Researcher: How does a small protein grip a surface where charged side chains, which water solvates well, sit among greasy ones? The target is a putative endonuclease from Alphaproteobacteria, possibly one domain of it, and the binder is an 84-residue minibinder.

The target sequence is: MAGYTYIITNRKNGALYTGVTSEMSRRALEHRDGAGSKFAAKYGLYRLVYVEFHDEIDNAILREKRIKKWRRAWKIALIEESNPNWRDLFYELNC

The starting binder is: EDLDEMVDDIDQFVDEKFPGYEDAFIDMWTEDDKLIVAVFAGNSKYGSFKLPFKQIELPLDASSDEVKEAVEKAMDELVELLKQ

Structure prediction before any mutation:
Amino acid sequence: MAGYTYIITNRKNGALYTGVTSEMSRRALEHRDGAGSKFAAKYGLYRLVYVEFHDEIDNAILREKRIKKWRRAWKIALIEESNPNWRDLFYELNC
Amino acid sequence: EDLDEMVDDIDQFVDEKFPGYEDAFIDMWTEDDKLIVAVFAGNSKYGSFKLPFKQIELPLDASSDEVKEAVEKAMDELVELLKQ
């Protein structure tokens, strides 16, 4: 089963949260937000700035745990390597 | 001296004060002569995208104890939100 390691933020150089999911499509993410959308809209992060695919979700989980412990500067460098303008990748997911 | 050392100290404080919030996480940086602290109260019930979040702005010269007090207050508020 495939998995995705990702980073979300509220703005460029803002708060950074690292996560993992088995589904990284616009429809799947909208479905997850719908289950708690009112709460998440008020208090959650939402800009997807980094996504990394893994053929096996266990590797995505391991990667997520490693990145979560990284220094902030290293997380920023990782984001800017592929996404220097901190675009919201949610809208670039094929839909 | 080092924000990374202060983050580690605050993270340990949160782990001790809020057992059962294993996904709780602190992000901290300086911006515009302010100390910015982001507090995430992780919970497996909500999934990654829906983690409750608060951002705190403190003076650059805030002590470790002042940061801990602000973070504790933020965690109390986030925990209360998670109960809703």
């Amino acid at each position: 089963m495939a998995g995705y390691t990702y980073i979300i933020t509220n703005r460029k150089n803002g708060a950074l949260y690292t996560g993992v999911t088995s589904e990284m499509s616009r429809r799947a993410l909208e479905h997850r937000d719908g289950a708690g959308s009112k709460f998440a809209a008020k208090y959650g992060l939402y800009r997807l700035v980094y996504v990394e695919f893994h053929d096996e979700i266990d590797n995505a989980i391991l990667r997520e745990k490693r990145i979560k412990k990284w220094r902030r500067a290293w997380k920023i460098a990782l984001i800017e390597e592929s996404n220097p303008n901190w675009r919201d990748l949610f809208y670039e997911l094929n839909c | 001296e080092d924000l990374d050392e202060m983050v580690d100290d605050i993270d340990q404080f949160v782990d001790e004060k809020f057992p059962g919030y294993e996904d709780a996480f602190i992000d901290m940086w300086t911006e515009d002569d302010k100390l910015i602290v982001a507090v995430f109260a992780g919970n497996s019930k909500y999934g990654s995208f829906k983690l409750p979040f608060k951002q705190i702005e403190l003076p650059l010269d805030a002590s470790s104890d002042e940061v801990k007090e602000a973070v504790e207050k933020a965690m109390d508020e986030l925990v209360e939100l998670l109960k809703q």

Modeller: It has to repay the cost of displacing water with matching shape and chemistry. Every structure and binding change here comes from a computational model judging predicted interfaces, and none is measured.

Researcher: Does p.Lys54Glu, in the binder's third strand, leave affinity intact?

Modeller: Yes, predicted affinity is intact. Lys54 has no steady partner, and glutamate only grazes target Tyr43. Contacts with target Tyr6 and Ala40 and a backbone hydrogen bond to Tyr43 drop out at no evident cost. The starting design remains the current lead.

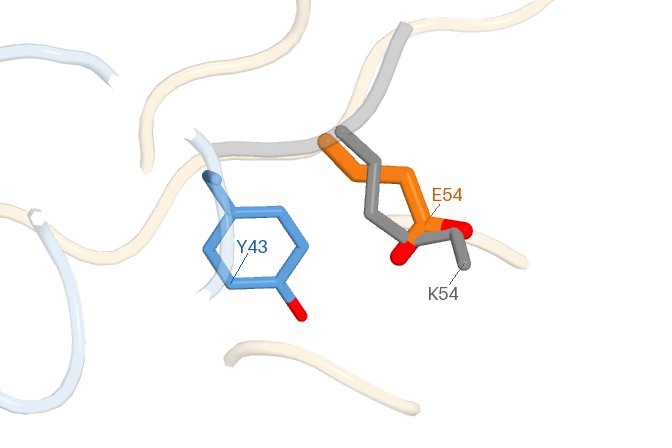
The p.Lys54Glu site beside target Tyr43, with the old side chain gray, the new one orange and target residues blue. The close-ups each come from a single predicted structure, whose polar contacts are dashed; the text counts only contacts that most of the models share.

Researcher: Gain, loss or no change from p.Glu22Val, in a binder loop?

Modeller: No real change is predicted, so it is not kept. Neither side chain steadily touches the target, which may explain the indifference, although binder Phe53 loses its backbone hydrogen bond to target Tyr43.

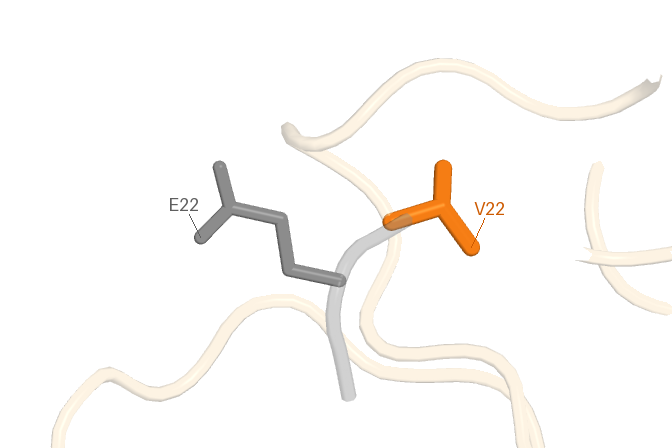
The p.Glu22Val site, with the old binder laid onto the new pose and no target residue close enough to draw.

Researcher: With p.Trp29Leu in the first strand, would you call the binder stronger or weaker?

Modeller: Far weaker, by prediction. Binder Trp29 lies against target Gly14, Ala15 and Arg72, whereas the mutant cannot be placed reliably. Leucine probably cannot replace a broad, flat ring that covers small residues and lies along an arginine. Tryptophan stays.

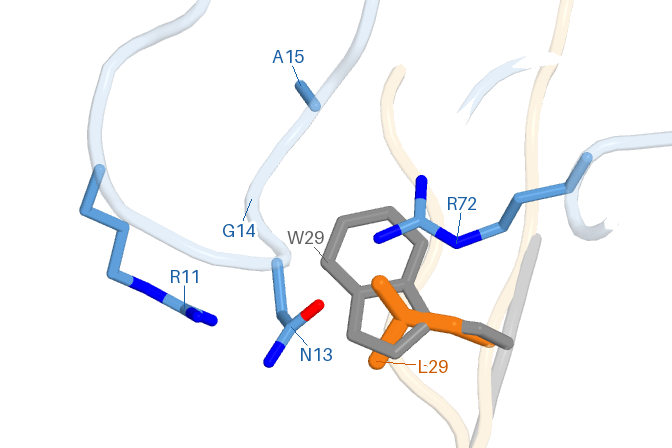
The p.Trp29Leu mutant laid onto the earlier pose, with target Arg11, Asn13, Gly14, Ala15 and Arg72.

Researcher: Could p.Leu51Pro, in the third strand, give the binder a tighter hold?

Modeller: No, the modelled hold stays similar, and leucine is retained. Both residues rest against target Tyr17, so proline seems to supply enough nonpolar surface. Binder Phe49 gains contacts with target Tyr6 and Asp33, while the backbone bond to target Tyr43 goes.

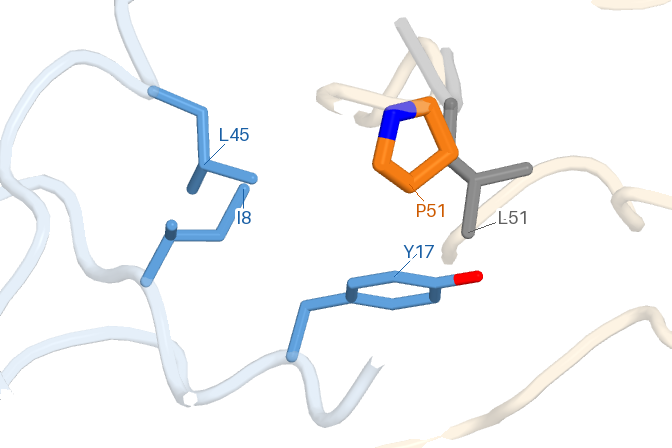
The p.Leu51Pro site with target Ile8, Tyr17 and Leu45.

Researcher: Does affinity survive p.Lys50Arg, next door in the binder?

Modeller: Yes, computed affinity is about the same, and the current lead stands. Lysine touches target Asp33 and Ala40 and hydrogen-bonds to the Asp33 backbone. Arginine keeps only the packing against Asp33, suggesting that the other contacts contribute little.

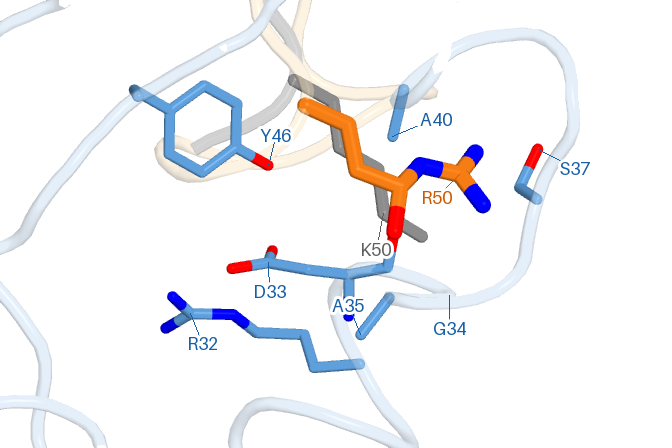
The p.Lys50Arg site with nearby target residues, including Asp33 and Ala40.

Researcher: Gain, loss or no change from pairing p.Phe53Met, in the binder's third strand, with p.Leu81Ile, in its second helix?

Modeller: No appreciable change in predicted binding, so neither is adopted. Methionine keeps phenylalanine's backbone bond to target Tyr43 and its contact with Leu45, but loses packing against Asn10, Ala15 and Tyr43. Isoleucine keeps target Tyr43 and loses Phe39. Both remain hydrophobic, which may be why the pair is tolerated.

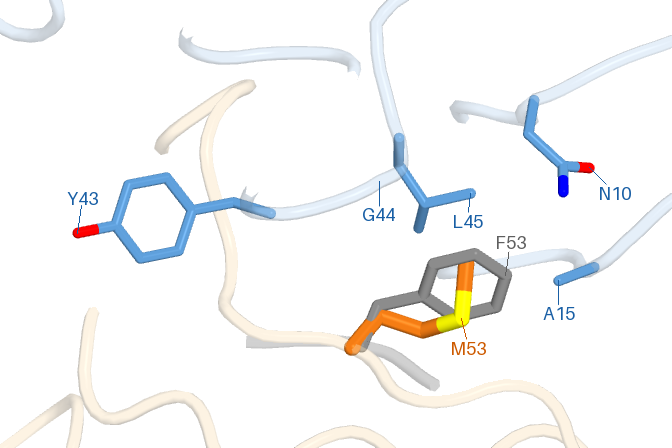
The p.Phe53Met site with target Asn10, Ala15, Tyr43, Gly44 and Leu45.

Researcher: Would p.Asp8Tyr, in the first helix, make a stronger or weaker binder?

Modeller: Weaker, the model predicts, so aspartate stays. Binder Asp8 has no steady target contact at this stage, and the mutant has no dependable pose, so contacts do not explain it. Removing negative charge near target Arg71 is one possibility.

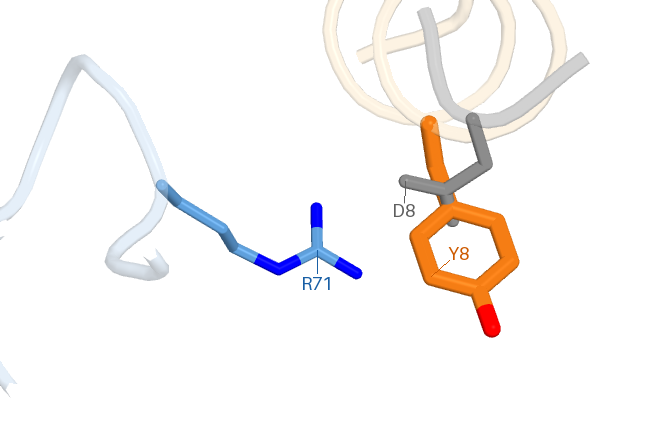
The p.Asp8Tyr site with target Arg71.

Researcher: Could p.Leu81Glu, in the second helix, tighten the binder's hold?

Modeller: No, the expected hold is similar, and the mutation is set aside. Leucine sits against target Phe39 and Tyr43, while glutamate just brushes Tyr43. Other contacts with target Phe39, Ala40 and Tyr43 also lapse, so this leucine's packing appears dispensable.

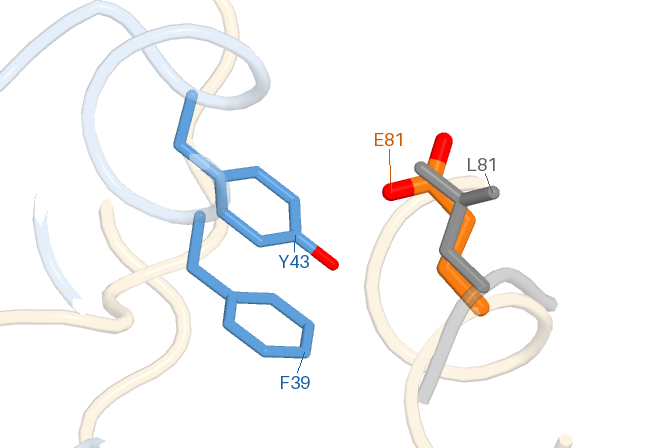
The p.Leu81Glu site with target Phe39 and Tyr43.

Researcher: Does p.Pro52Leu, in the third strand, leave the binder's affinity unchanged?

Modeller: No, predicted affinity actually increases, and this mutant becomes the current lead. Proline leans on target Phe39, whereas leucine has no steady contact, but the pose shifts. Binder Phe40 gains target Leu16, and binder Phe49 trades target Tyr6, Ile8 and Leu29 for Arg27 and His31. Removing proline's backbone constraint may let the strand settle differently.

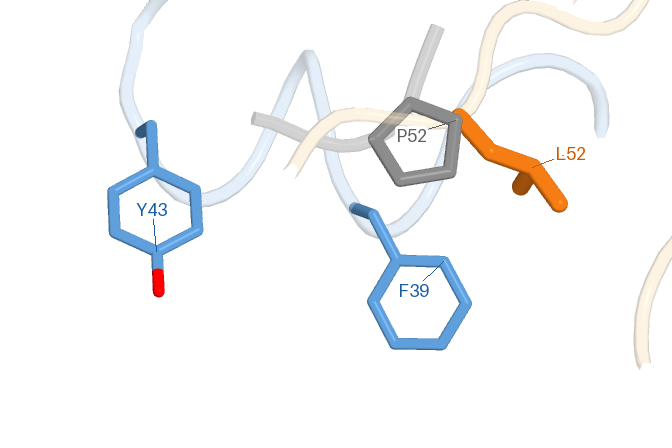
The p.Pro52Leu site with target Phe39 and Tyr43.

Researcher: Gain, loss or no change from p.Glu31Tyr, in the binder's first strand?

Modeller: A predicted loss, so glutamate stays. Its salt bridge with target Arg11 gives way to a glancing touch, suggesting that the charge matters here. Binder Asp23 also loses a salt bridge to target Lys68, and binder Leu51 leaves target His31.

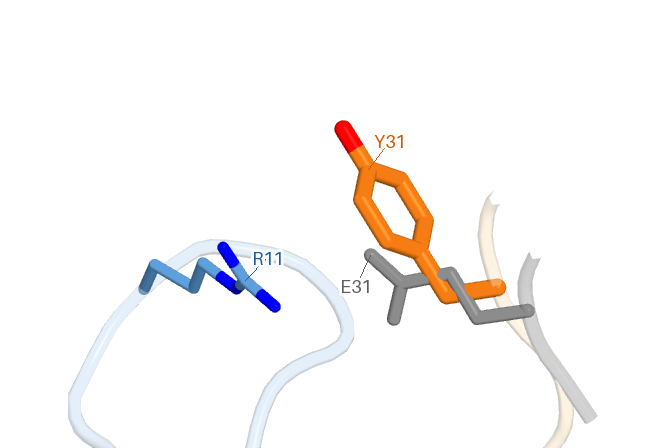
The p.Glu31Tyr site with target Arg11.

Researcher: Would you call the binder stronger or weaker with p.Phe25Gln, in the same strand?

Modeller: Stronger in the model, and it joins Leu52 in the current lead. Phenylalanine only lies against target Lys68. Glutamine keeps that contact, adds target Tyr17 and hydrogen-bonds to the backbone of target Thr18. That bond, which a phenyl ring cannot make, plausibly helps outweigh the loss of binder Asp23's bridge to target Lys68.

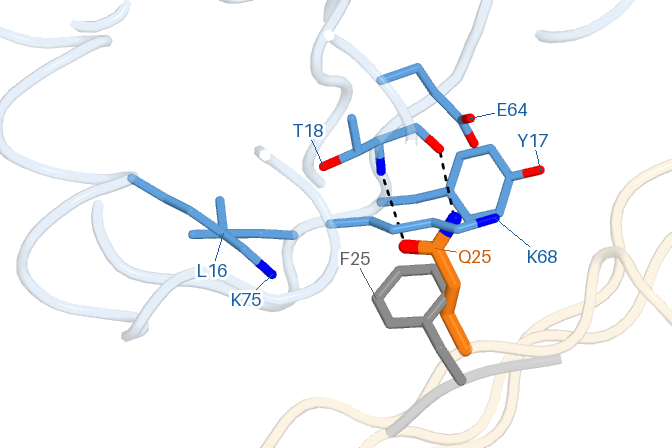
The p.Phe25Gln site with target residues including Tyr17, Thr18 and Lys68.

Researcher: Could p.Lys54Glu give this version of the binder a tighter hold?

Modeller: No, the computed hold again stays similar, and lysine remains. Where lysine has no steady partner, glutamate now forms a salt bridge with target Lys42, as does binder Glu77. Binder Phe53 loses its packing against target Tyr43, however. These changes may cancel, or the bridges may barely repay the loss of water.

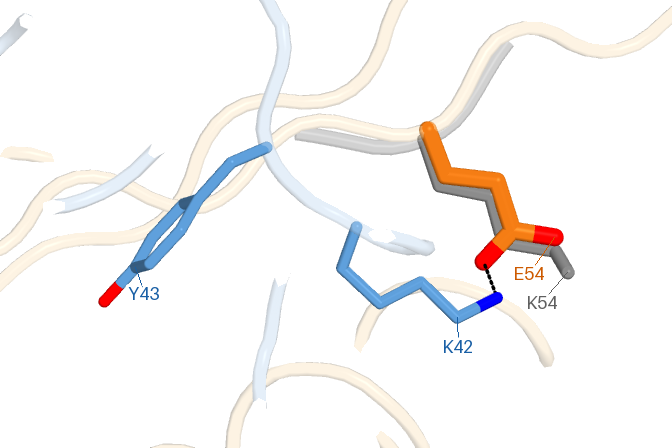
The p.Lys54Glu site with target Lys42 and Tyr43.

Researcher: Does p.Asp27Ile, in the binder's first strand, leave affinity intact?

Modeller: No, predicted affinity drops, and the mutation is discarded. Aspartate hydrogen-bonds to the backbone of target Leu16 and nestles against target Arg72, forming a salt bridge. Isoleucine only skims target Leu16 and Lys75. Its inability to make either polar interaction is the likely cause.

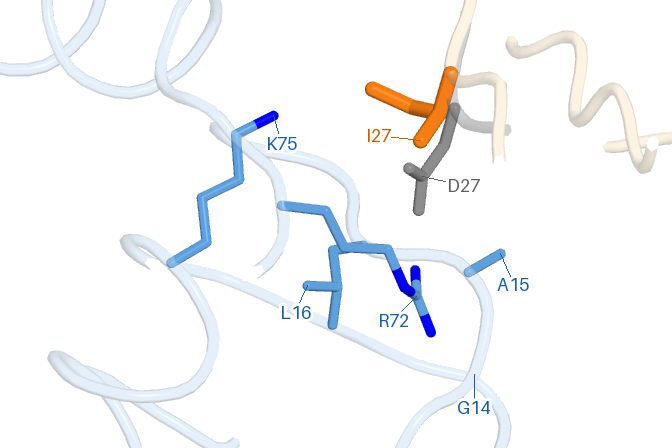
The p.Asp27Ile site with target Gly14, Ala15, Leu16, Arg72 and Lys75.

Researcher: Gain, loss or no change from p.Ala38Met, in the binder's second strand?

Modeller: Essentially no change is expected, so alanine stays. It hardly reaches target Ala15, while methionine presses against Ala15 and Tyr43. Binder Phe53 gains target Phe39, but both it and binder Phe40 lose target Ala15. The extra bulk seems merely to redistribute packing.

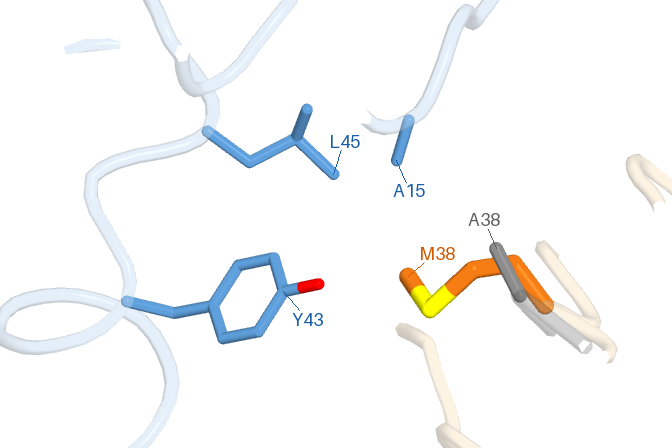
The p.Ala38Met site with target Ala15, Tyr43 and Leu45.

Researcher: If p.Asp27Trp were made in the first strand, would the binder be stronger or weaker?

Modeller: Much weaker, by prediction, and the current lead stands. No trustworthy pose emerges. Like isoleucine, tryptophan lacks the carboxylate that engages target Arg72 and the Leu16 backbone, and its bulk may account for the larger penalty.

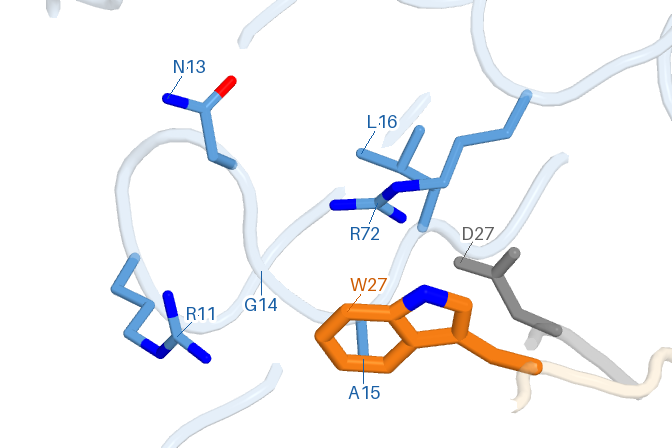
The p.Asp27Trp site with target residues including Leu16 and Arg72.

Researcher: Could p.Phe18Tyr, in a loop, together with p.Gln55Pro, in the third strand, tighten the binder's hold?

Modeller: Yes, a tighter hold is predicted, and both enter the current lead. Binder position 18 has no steady target contact before or after. Gln55 lightly touches target Asn10, Ala15 and Tyr43, whereas proline settles against Tyr43, and proline often pairs well with aromatic rings. Binder Asp8 also gains a salt bridge to target Arg71. Since the mutations arrive together, neither can take the credit alone.

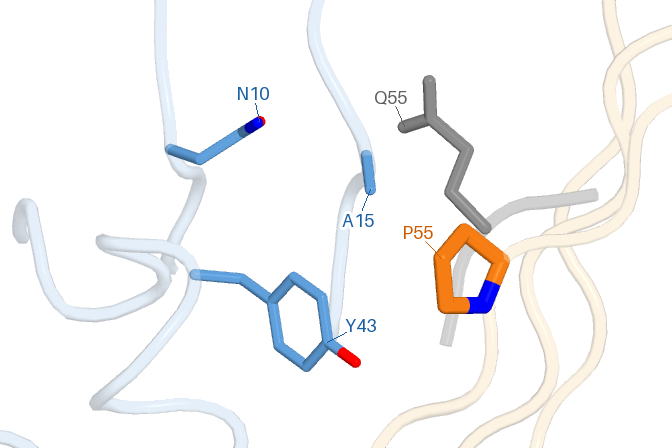
The p.Gln55Pro site with target Asn10, Ala15 and Tyr43.

Researcher: Which design comes out best overall?

Modeller: The one carrying p.Phe18Tyr, p.Phe25Gln, p.Pro52Leu and p.Gln55Pro. Its predicted binding is far better than the starting design's, and its interface is modelled with confidence.

Its sequence is: EDLDEMVDDIDQFVDEKYPGYEDAQIDMWTEDDKLIVAVFAGNSKYGSFKLLFKPIELPLDASSDEVKEAVEKAMDELVELLKQ

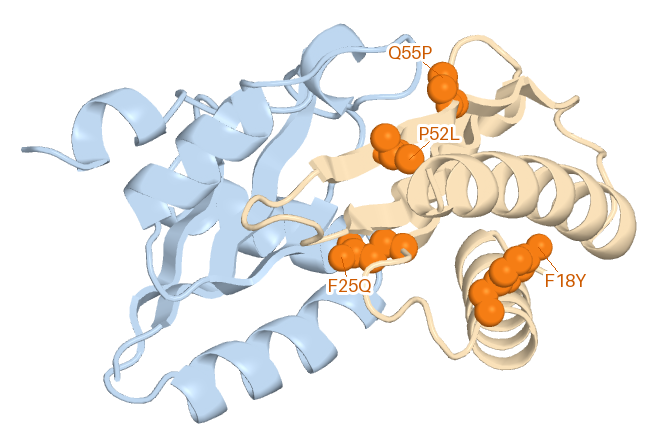
The whole final complex, with the target pale blue, the binder pale orange and side chains that differ from the start as orange spheres.

Researcher: So what does this target want from a binder?

Modeller: The predictions favor a first strand closely matched to the target's backbone and arginines. That means binder Gln25 for the backbone of target Thr18, binder Asp27 for target Leu16 and Arg72, binder Trp29's broad ring over target Gly14, Ala15 and Arg72, and binder Glu31 for target Arg11. Acidic residues on the first helix complement this, with binder Asp4 and Asp8 meeting target Arg71 and binder Asp15 meeting target Lys69.

Alongside, the binder's nonpolar Phe40, Leu51, Phe53 and Pro55 cover the target patch of Ala15, Tyr17, Tyr43 and Leu45. The third strand is more forgiving, though leucine, which reaches target Phe39 in the final design, is favored over proline at binder position 52. Extra salt bridges to target Lys42 or more bulk at binder position 38 bring no predicted benefit. The predictions argue against shrinking binder Trp29 to leucine, and against replacing the acids at binder positions 8, 27 and 31 with bulky uncharged side chains.